Side-chain replacements in a nanobody against a Xanthomonadaceae AbiEii/AbiGii toxin family nucleotidyl transferase

Target sequence: MFSRPHHQRIETLLQGLDASFLADCGCYFAGGTAIALQLGEFRRSDDIDFVCASVEGYRRLREAVFAKGFEALAKRALPLLRPIRADQYGVRCVLGDAQAPVKFEIVREARIALTPGKERIGGVLLLSREDLFAEKLLANTDRGLDRSTLHRDLIDLLVMQMHWGPIPDAAWRKAREAYGESVDKALGQVSELLRQPARLRECLEAMDCDAGTRAALEAQLLGSH

Starting nanobody (VHH): QWQLVESGGGLVQAGGSLRLSCTASGFIFLFSNKGWYRQTAGNEREWVAAIASNGRPEYADSVKGRFTISRDNAKNTVYLQMNSLKPEDTAVYYCAAMSGTDLGERSEYTYWGQGTPVTVSS

The site is mostly helical. Target Leu154, Leu157, Leu158, Ile167, Trp172 and Leu187 form a hydrophobic patch that meets the binder's CDR1. CDR2 reaches target Gln161, CDR3 lies by target Asp169, Trp172 and Arg176, and the framework meets target Arg195, Gln220 and Leu222. Numbering is sequential along each chain and follows no antibody scheme.

All structures and binding outcomes here are computed, not measured. Each candidate is made from and compared with the reference, the best design so far.

The first candidate carries L30V in CDR1. Binder Leu30 rests against target Leu158, and its backbone hydrogen-bonds to target Gln161. Predicted affinity falls sharply, and no reliable binding pose emerges. Valine is shorter and branches next to the backbone, so it may fit poorly against Leu158.

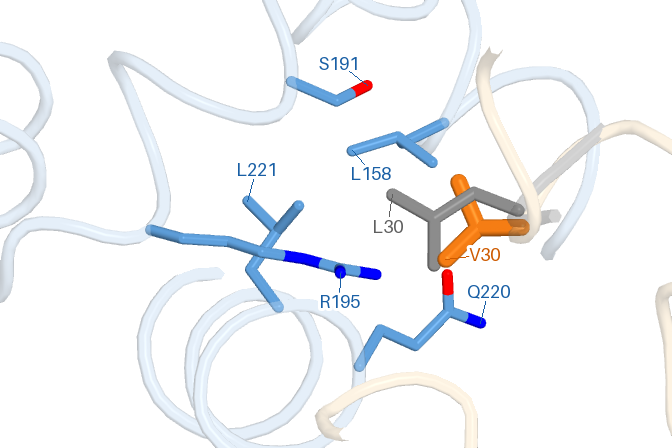
L30V, with the old side chain in gray, the new one in orange, and target Leu158, Ser191, Arg195, Gln220 and Leu221 in blue. These views use one predicted model apiece and draw its polar contacts as dashes; the text follows the consensus of the predictions, so the two can differ.

S53F replaces a CDR2 serine that hydrogen-bonds to target Gln161. The candidate comes out behind in the prediction. The phenylalanine lies against target Gln161, Gly165 and Pro166, but this added contact apparently does not repay the lost hydrogen bond.

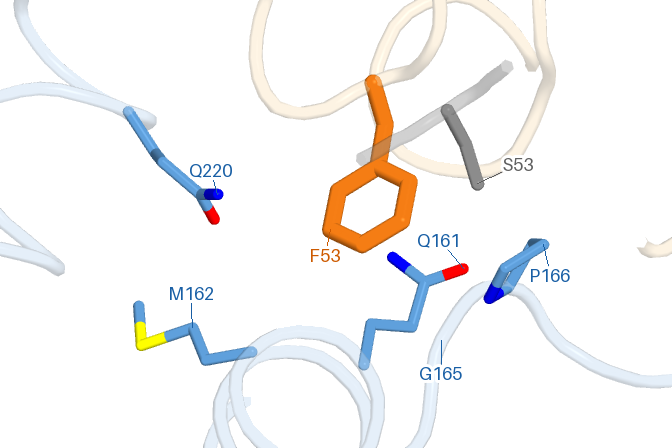
S53F beside target Gln161, Gly165 and Pro166.

F31T changes the CDR1 residue that sits among target Leu154, Leu157, Leu158, Gln161, Ile167, Trp172 and Leu187. The modelled interface deteriorates severely, and the binder can no longer be placed with confidence. A small, partly polar threonine probably cannot fill the hydrophobic space that the ring occupies.

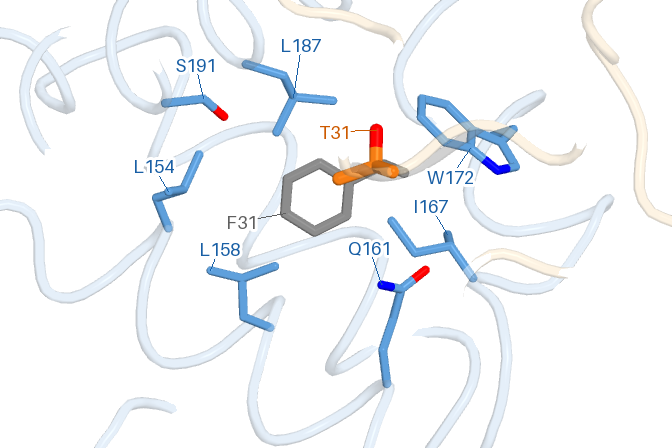
F31T laid onto the reference pose, among target Leu154, Leu158, Ile167, Trp172 and Leu187.

I28P, also in CDR1, replaces an isoleucine touching target Trp172, Asp184 and Leu187. Predicted binding is essentially unchanged, and the reference stays. Proline keeps the contacts with Asp184 and Leu187 and loses the one with Trp172, which seems dispensable here.

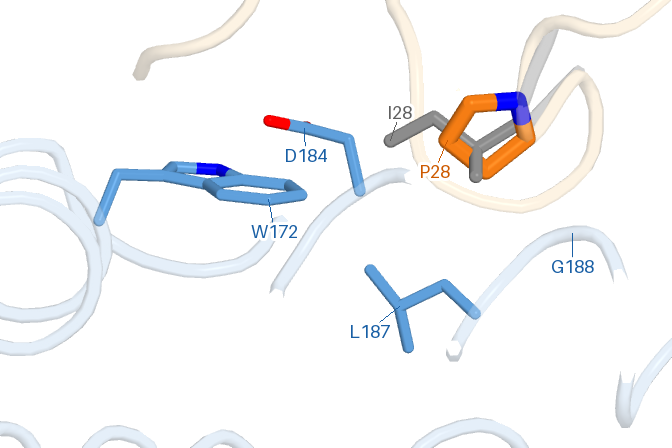
I28P with target Trp172, Asp184, Leu187 and Gly188.

S53G and Y109K come together. Binder Ser53 hydrogen-bonds to target Gln161, and Tyr109 in CDR3 leans on target Arg176. Predicted binding is greatly reduced, with no dependable pose to inspect. Glycine removes the hydroxyl and lysine may bring a positive charge near the arginine, so either could be responsible.

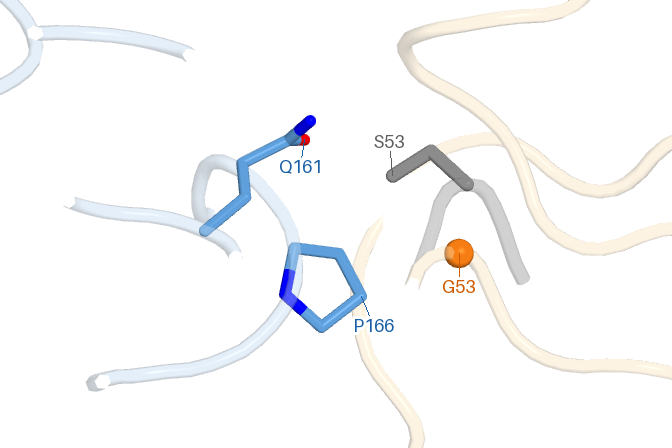
S53G with target Gln161 and Pro166.

S99T adds a methyl group to a CDR3 serine that lies against target Trp172. The modelled interface improves, and this candidate becomes the reference. Thr99 keeps the Trp172 contact and gains a hydrogen bond to target Arg176. Elsewhere, binder Phe27 and target Gly188 form a hydrogen bond between their backbones, while binder Gly100 loses its backbone bond to target Asp169. The branched side chain may hold the hydroxyl in a more useful orientation.

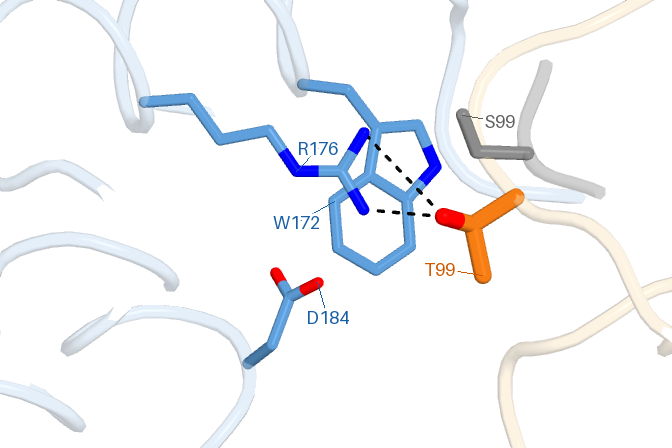
S99T with target Trp172, Arg176 and Asp184.

The next candidate combines L30D and G100M. Binder Leu30 still contacts target Leu158 and Gln161, while Gly100 in CDR3 only grazes target Asp169 and Trp172. It comes out far behind in the prediction and yields no trustworthy pose. A carboxylate against Leu158 is a plausible cost, though methionine could also restrict a loop that relies on glycine's flexibility.

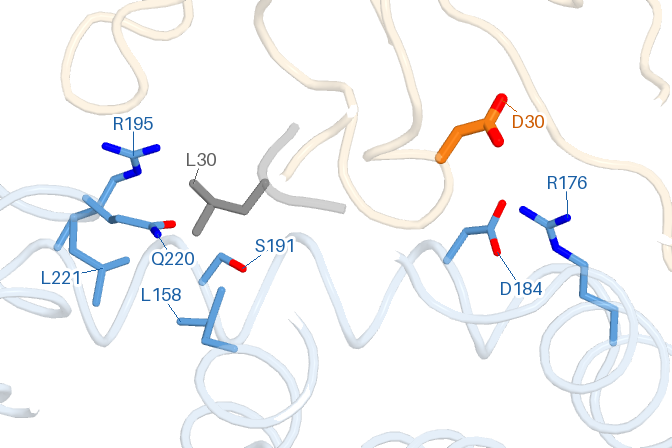
L30D laid onto the reference pose, with target Leu158, Ser191, Arg195 and Gln220.

I28P is paired with D102R. Binder Ile28 now touches target Asp184 and Leu187, and Asp102 in CDR3 sits near the like charge of target Asp169. Predicted affinity falls. Pro28 keeps the isoleucine's partners, Arg102 only brushes Asp169, and binder Thr101 gains packing and a hydrogen bond with that aspartate. However, the hydrogen bonds from binder Phe27 to target Gly188 and from binder Asn73 to target Gln220 disappear. These losses may outweigh the relief of charge repulsion, although the pair does not separate the two replacements.

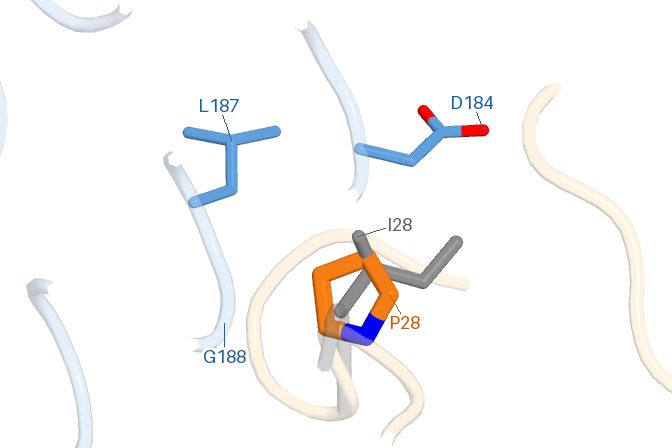
I28P with target Asp184, Leu187 and Gly188.

G104R replaces a CDR3 glycine that has no lasting contact with the target. Predicted affinity rises, and G104R joins S99T in the reference. The arginine makes no persistent contact either, but binder Thr101 now lies against target Pro168 and Asp169 and gains a hydrogen bond to the latter. The benefit looks indirect, perhaps through a change in the shape or charge of the loop.

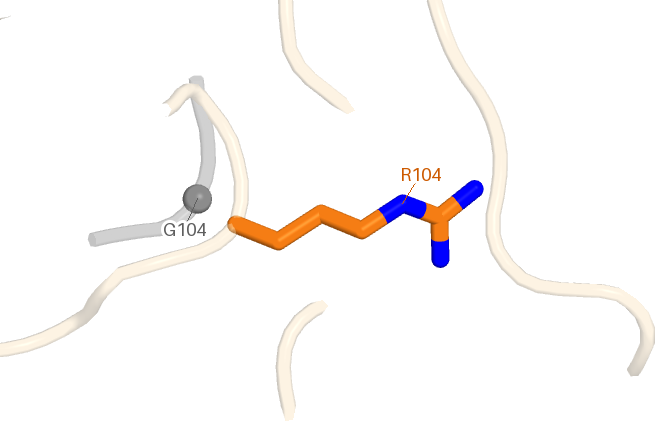
G104R, with no target residue close enough to be drawn.

N54Q lengthens by one methylene a CDR2 side chain that rests on target Pro166. The modelled interface deteriorates markedly. Glutamine still touches Pro166, but binder Asn73 loses its hydrogen bond to target Gln220, and binder Thr101 leaves target Pro168. Accommodating the longer side chain may shift the binder enough to disturb distant contacts.

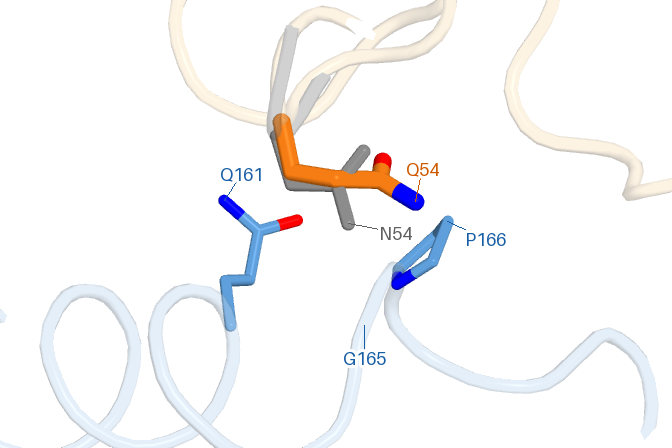
N54Q with target Gln161, Gly165 and Pro166.

I28P is tried alone on the current reference, where binder Ile28 contacts target Asp184 and Leu187. Predicted binding is strongly reduced. Proline retains those contacts and binder Trp2 reaches Asp184, but in the framework Asn73 lets go of target Gln220 and Ala74 loses its backbone hydrogen bond to target Arg195. The same replacement is neutral in the starting design, so the cost of a rigid proline appears to depend on the rest of the binder.

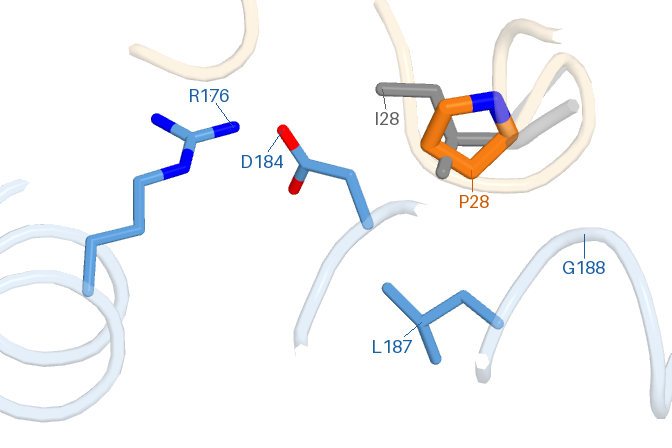
I28P with target Arg176, Asp184, Leu187 and Gly188.

I28N and F31L change CDR1 in two places. Binder Ile28 touches target Asp184 and Leu187, and Phe31 is seated in the target's hydrophobic patch. Predicted affinity falls steeply, leaving the pose uncertain. Asparagine puts a polar group by Leu187, and leucine, though hydrophobic, lacks the ring's breadth. Either or both could loosen the packing.

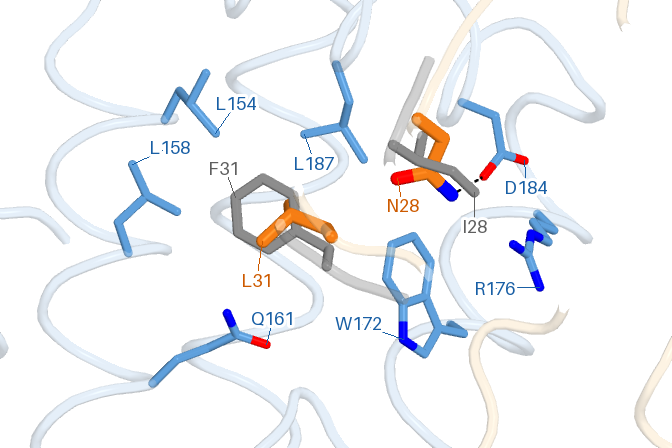
F31L and I28N with target Leu154, Leu158, Trp172, Asp184 and Leu187.

K34M in CDR1 comes with D102R in CDR3. Neither old residue holds a stable contact with the target in this reference. The candidate comes out ahead in the prediction, and both replacements are carried forward. Neither new side chain engages the target consistently, and binder Thr101 loses its contact with target Pro168, so the contacts do not explain the gain.

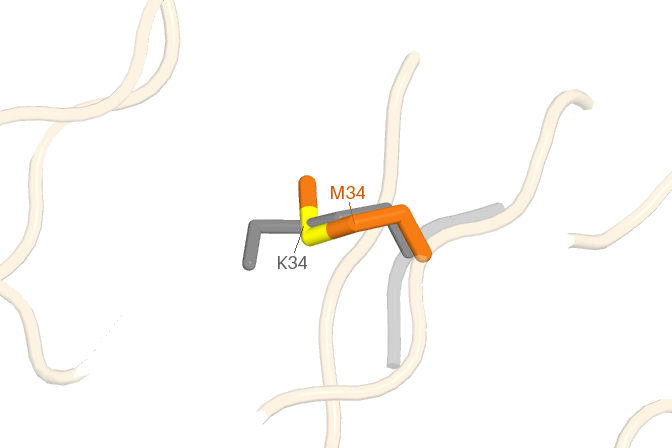
K34M, with no target residue near enough to be shown.

R56V replaces a CDR2 arginine that has no regular partner on the target. Predicted binding is about the same, and the reference is kept. Valine finds no partner either, which suggests that this position contributes little to the interface.

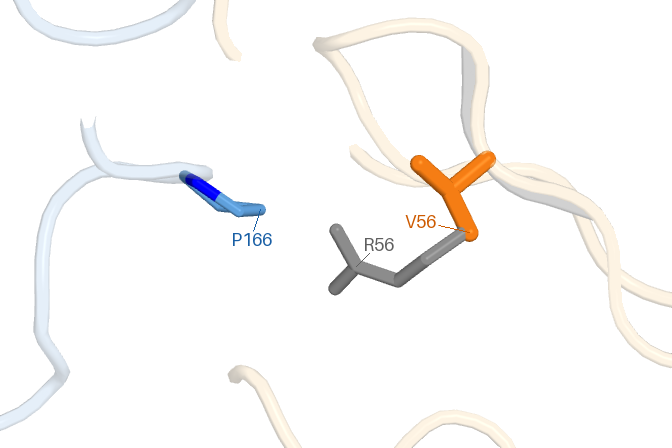
R56V with target Pro166.

N33G and E108S are tried together. Asn33 in CDR1 lightly touches target Pro166, and Glu108 in CDR3 holds a negative charge near target Asp169. Predicted binding is improved, and both enter the reference. Neither new residue stays in contact with the target, but binder Arg102 now forms a salt bridge with Asp169. Binder Asn54 and Thr99 gain packing against target Pro166 and Arg176, respectively, while binder Phe31 and Thr101 lose theirs against target Gln161 and Asp169. Removing the glutamate plausibly eases repulsion and frees Arg102 to pair with the target, though the glycine may also contribute.

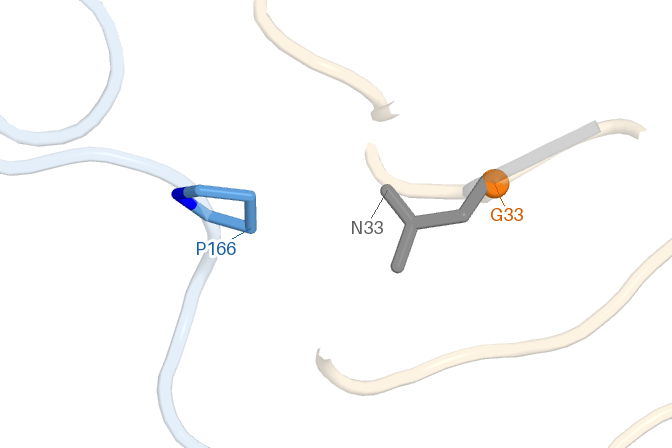
N33G with target Pro166.

L30Y is combined with T101K. Binder Leu30 contacts target Leu158 and Gln161, and Thr101 in CDR3 hydrogen-bonds to target Asp169 through both backbone and side chain. The modelled interface deteriorates greatly, and no convincing pose remains. Tyrosine may be too bulky for the leucine's place, and lysine, despite its complementary charge, gives up the short hydroxyl bond to Asp169. Their effects cannot be separated here.

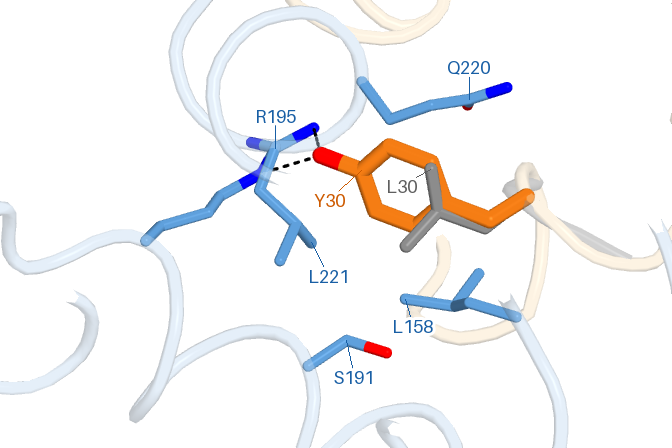
L30Y with target Leu158, Ser191, Arg195, Gln220 and Leu221.

The best design overall carries N33G, K34M, S99T, D102R, G104R and E108S. It comes out far ahead of the start in the prediction, with a confidently modelled interface.

Final nanobody: QWQLVESGGGLVQAGGSLRLSCTASGFIFLFSGMGWYRQTAGNEREWVAAIASNGRPEYADSVKGRFTISRDNAKNTVYLQMNSLKPEDTAVYYCAAMTGTRLRERSSYTYWGQGTPVTVSS

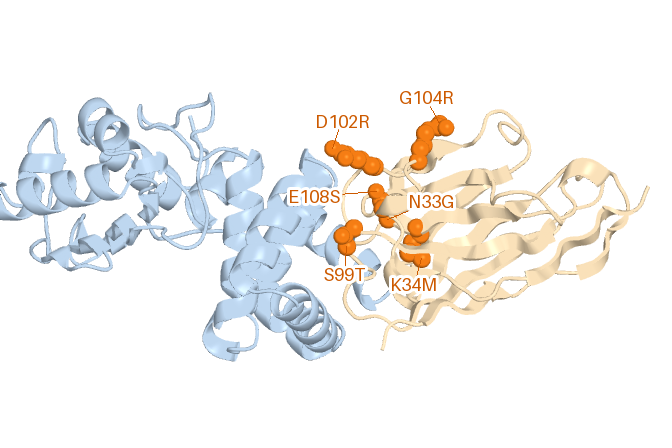
The whole final complex, with the target in pale blue, the binder in pale orange, and the side chains that differ from the start as orange spheres.

The predictions favor a hydrophobic CDR1 on this target's helical patch: aromatic Phe31 at the center, Leu30 against target Leu158, Ile28 against target Asp184 and Leu187, and Phe27 along target Asp184, Lys185 and Gly188. In CDR2 they favor short polar side chains, with Ser53 bonded to target Gln161 and Asn54 resting on target Pro166. Framework Asn73, Ala74 and Asn76 supply hydrogen bonds around target Arg195 and Gln220, and loss of the Asn73 bond recurs in candidates that fall behind.

In CDR3, the predictions favor threonine at position 99 for target Trp172 and Arg176, and threonine at 101 for target Asp169. They also favor a less acidic loop near that aspartate, with Arg102, Arg104 and Ser108, although only Arg104 among these is tested alone.

The predictions argue against shrinking binder Leu30 or Phe31, enlarging Ser53 or Asn54, and placing proline at position 28 once CDR3 carries Thr99 and Arg104. Charged or bulky side chains at position 30 also look best avoided, though that evidence comes only from paired replacements.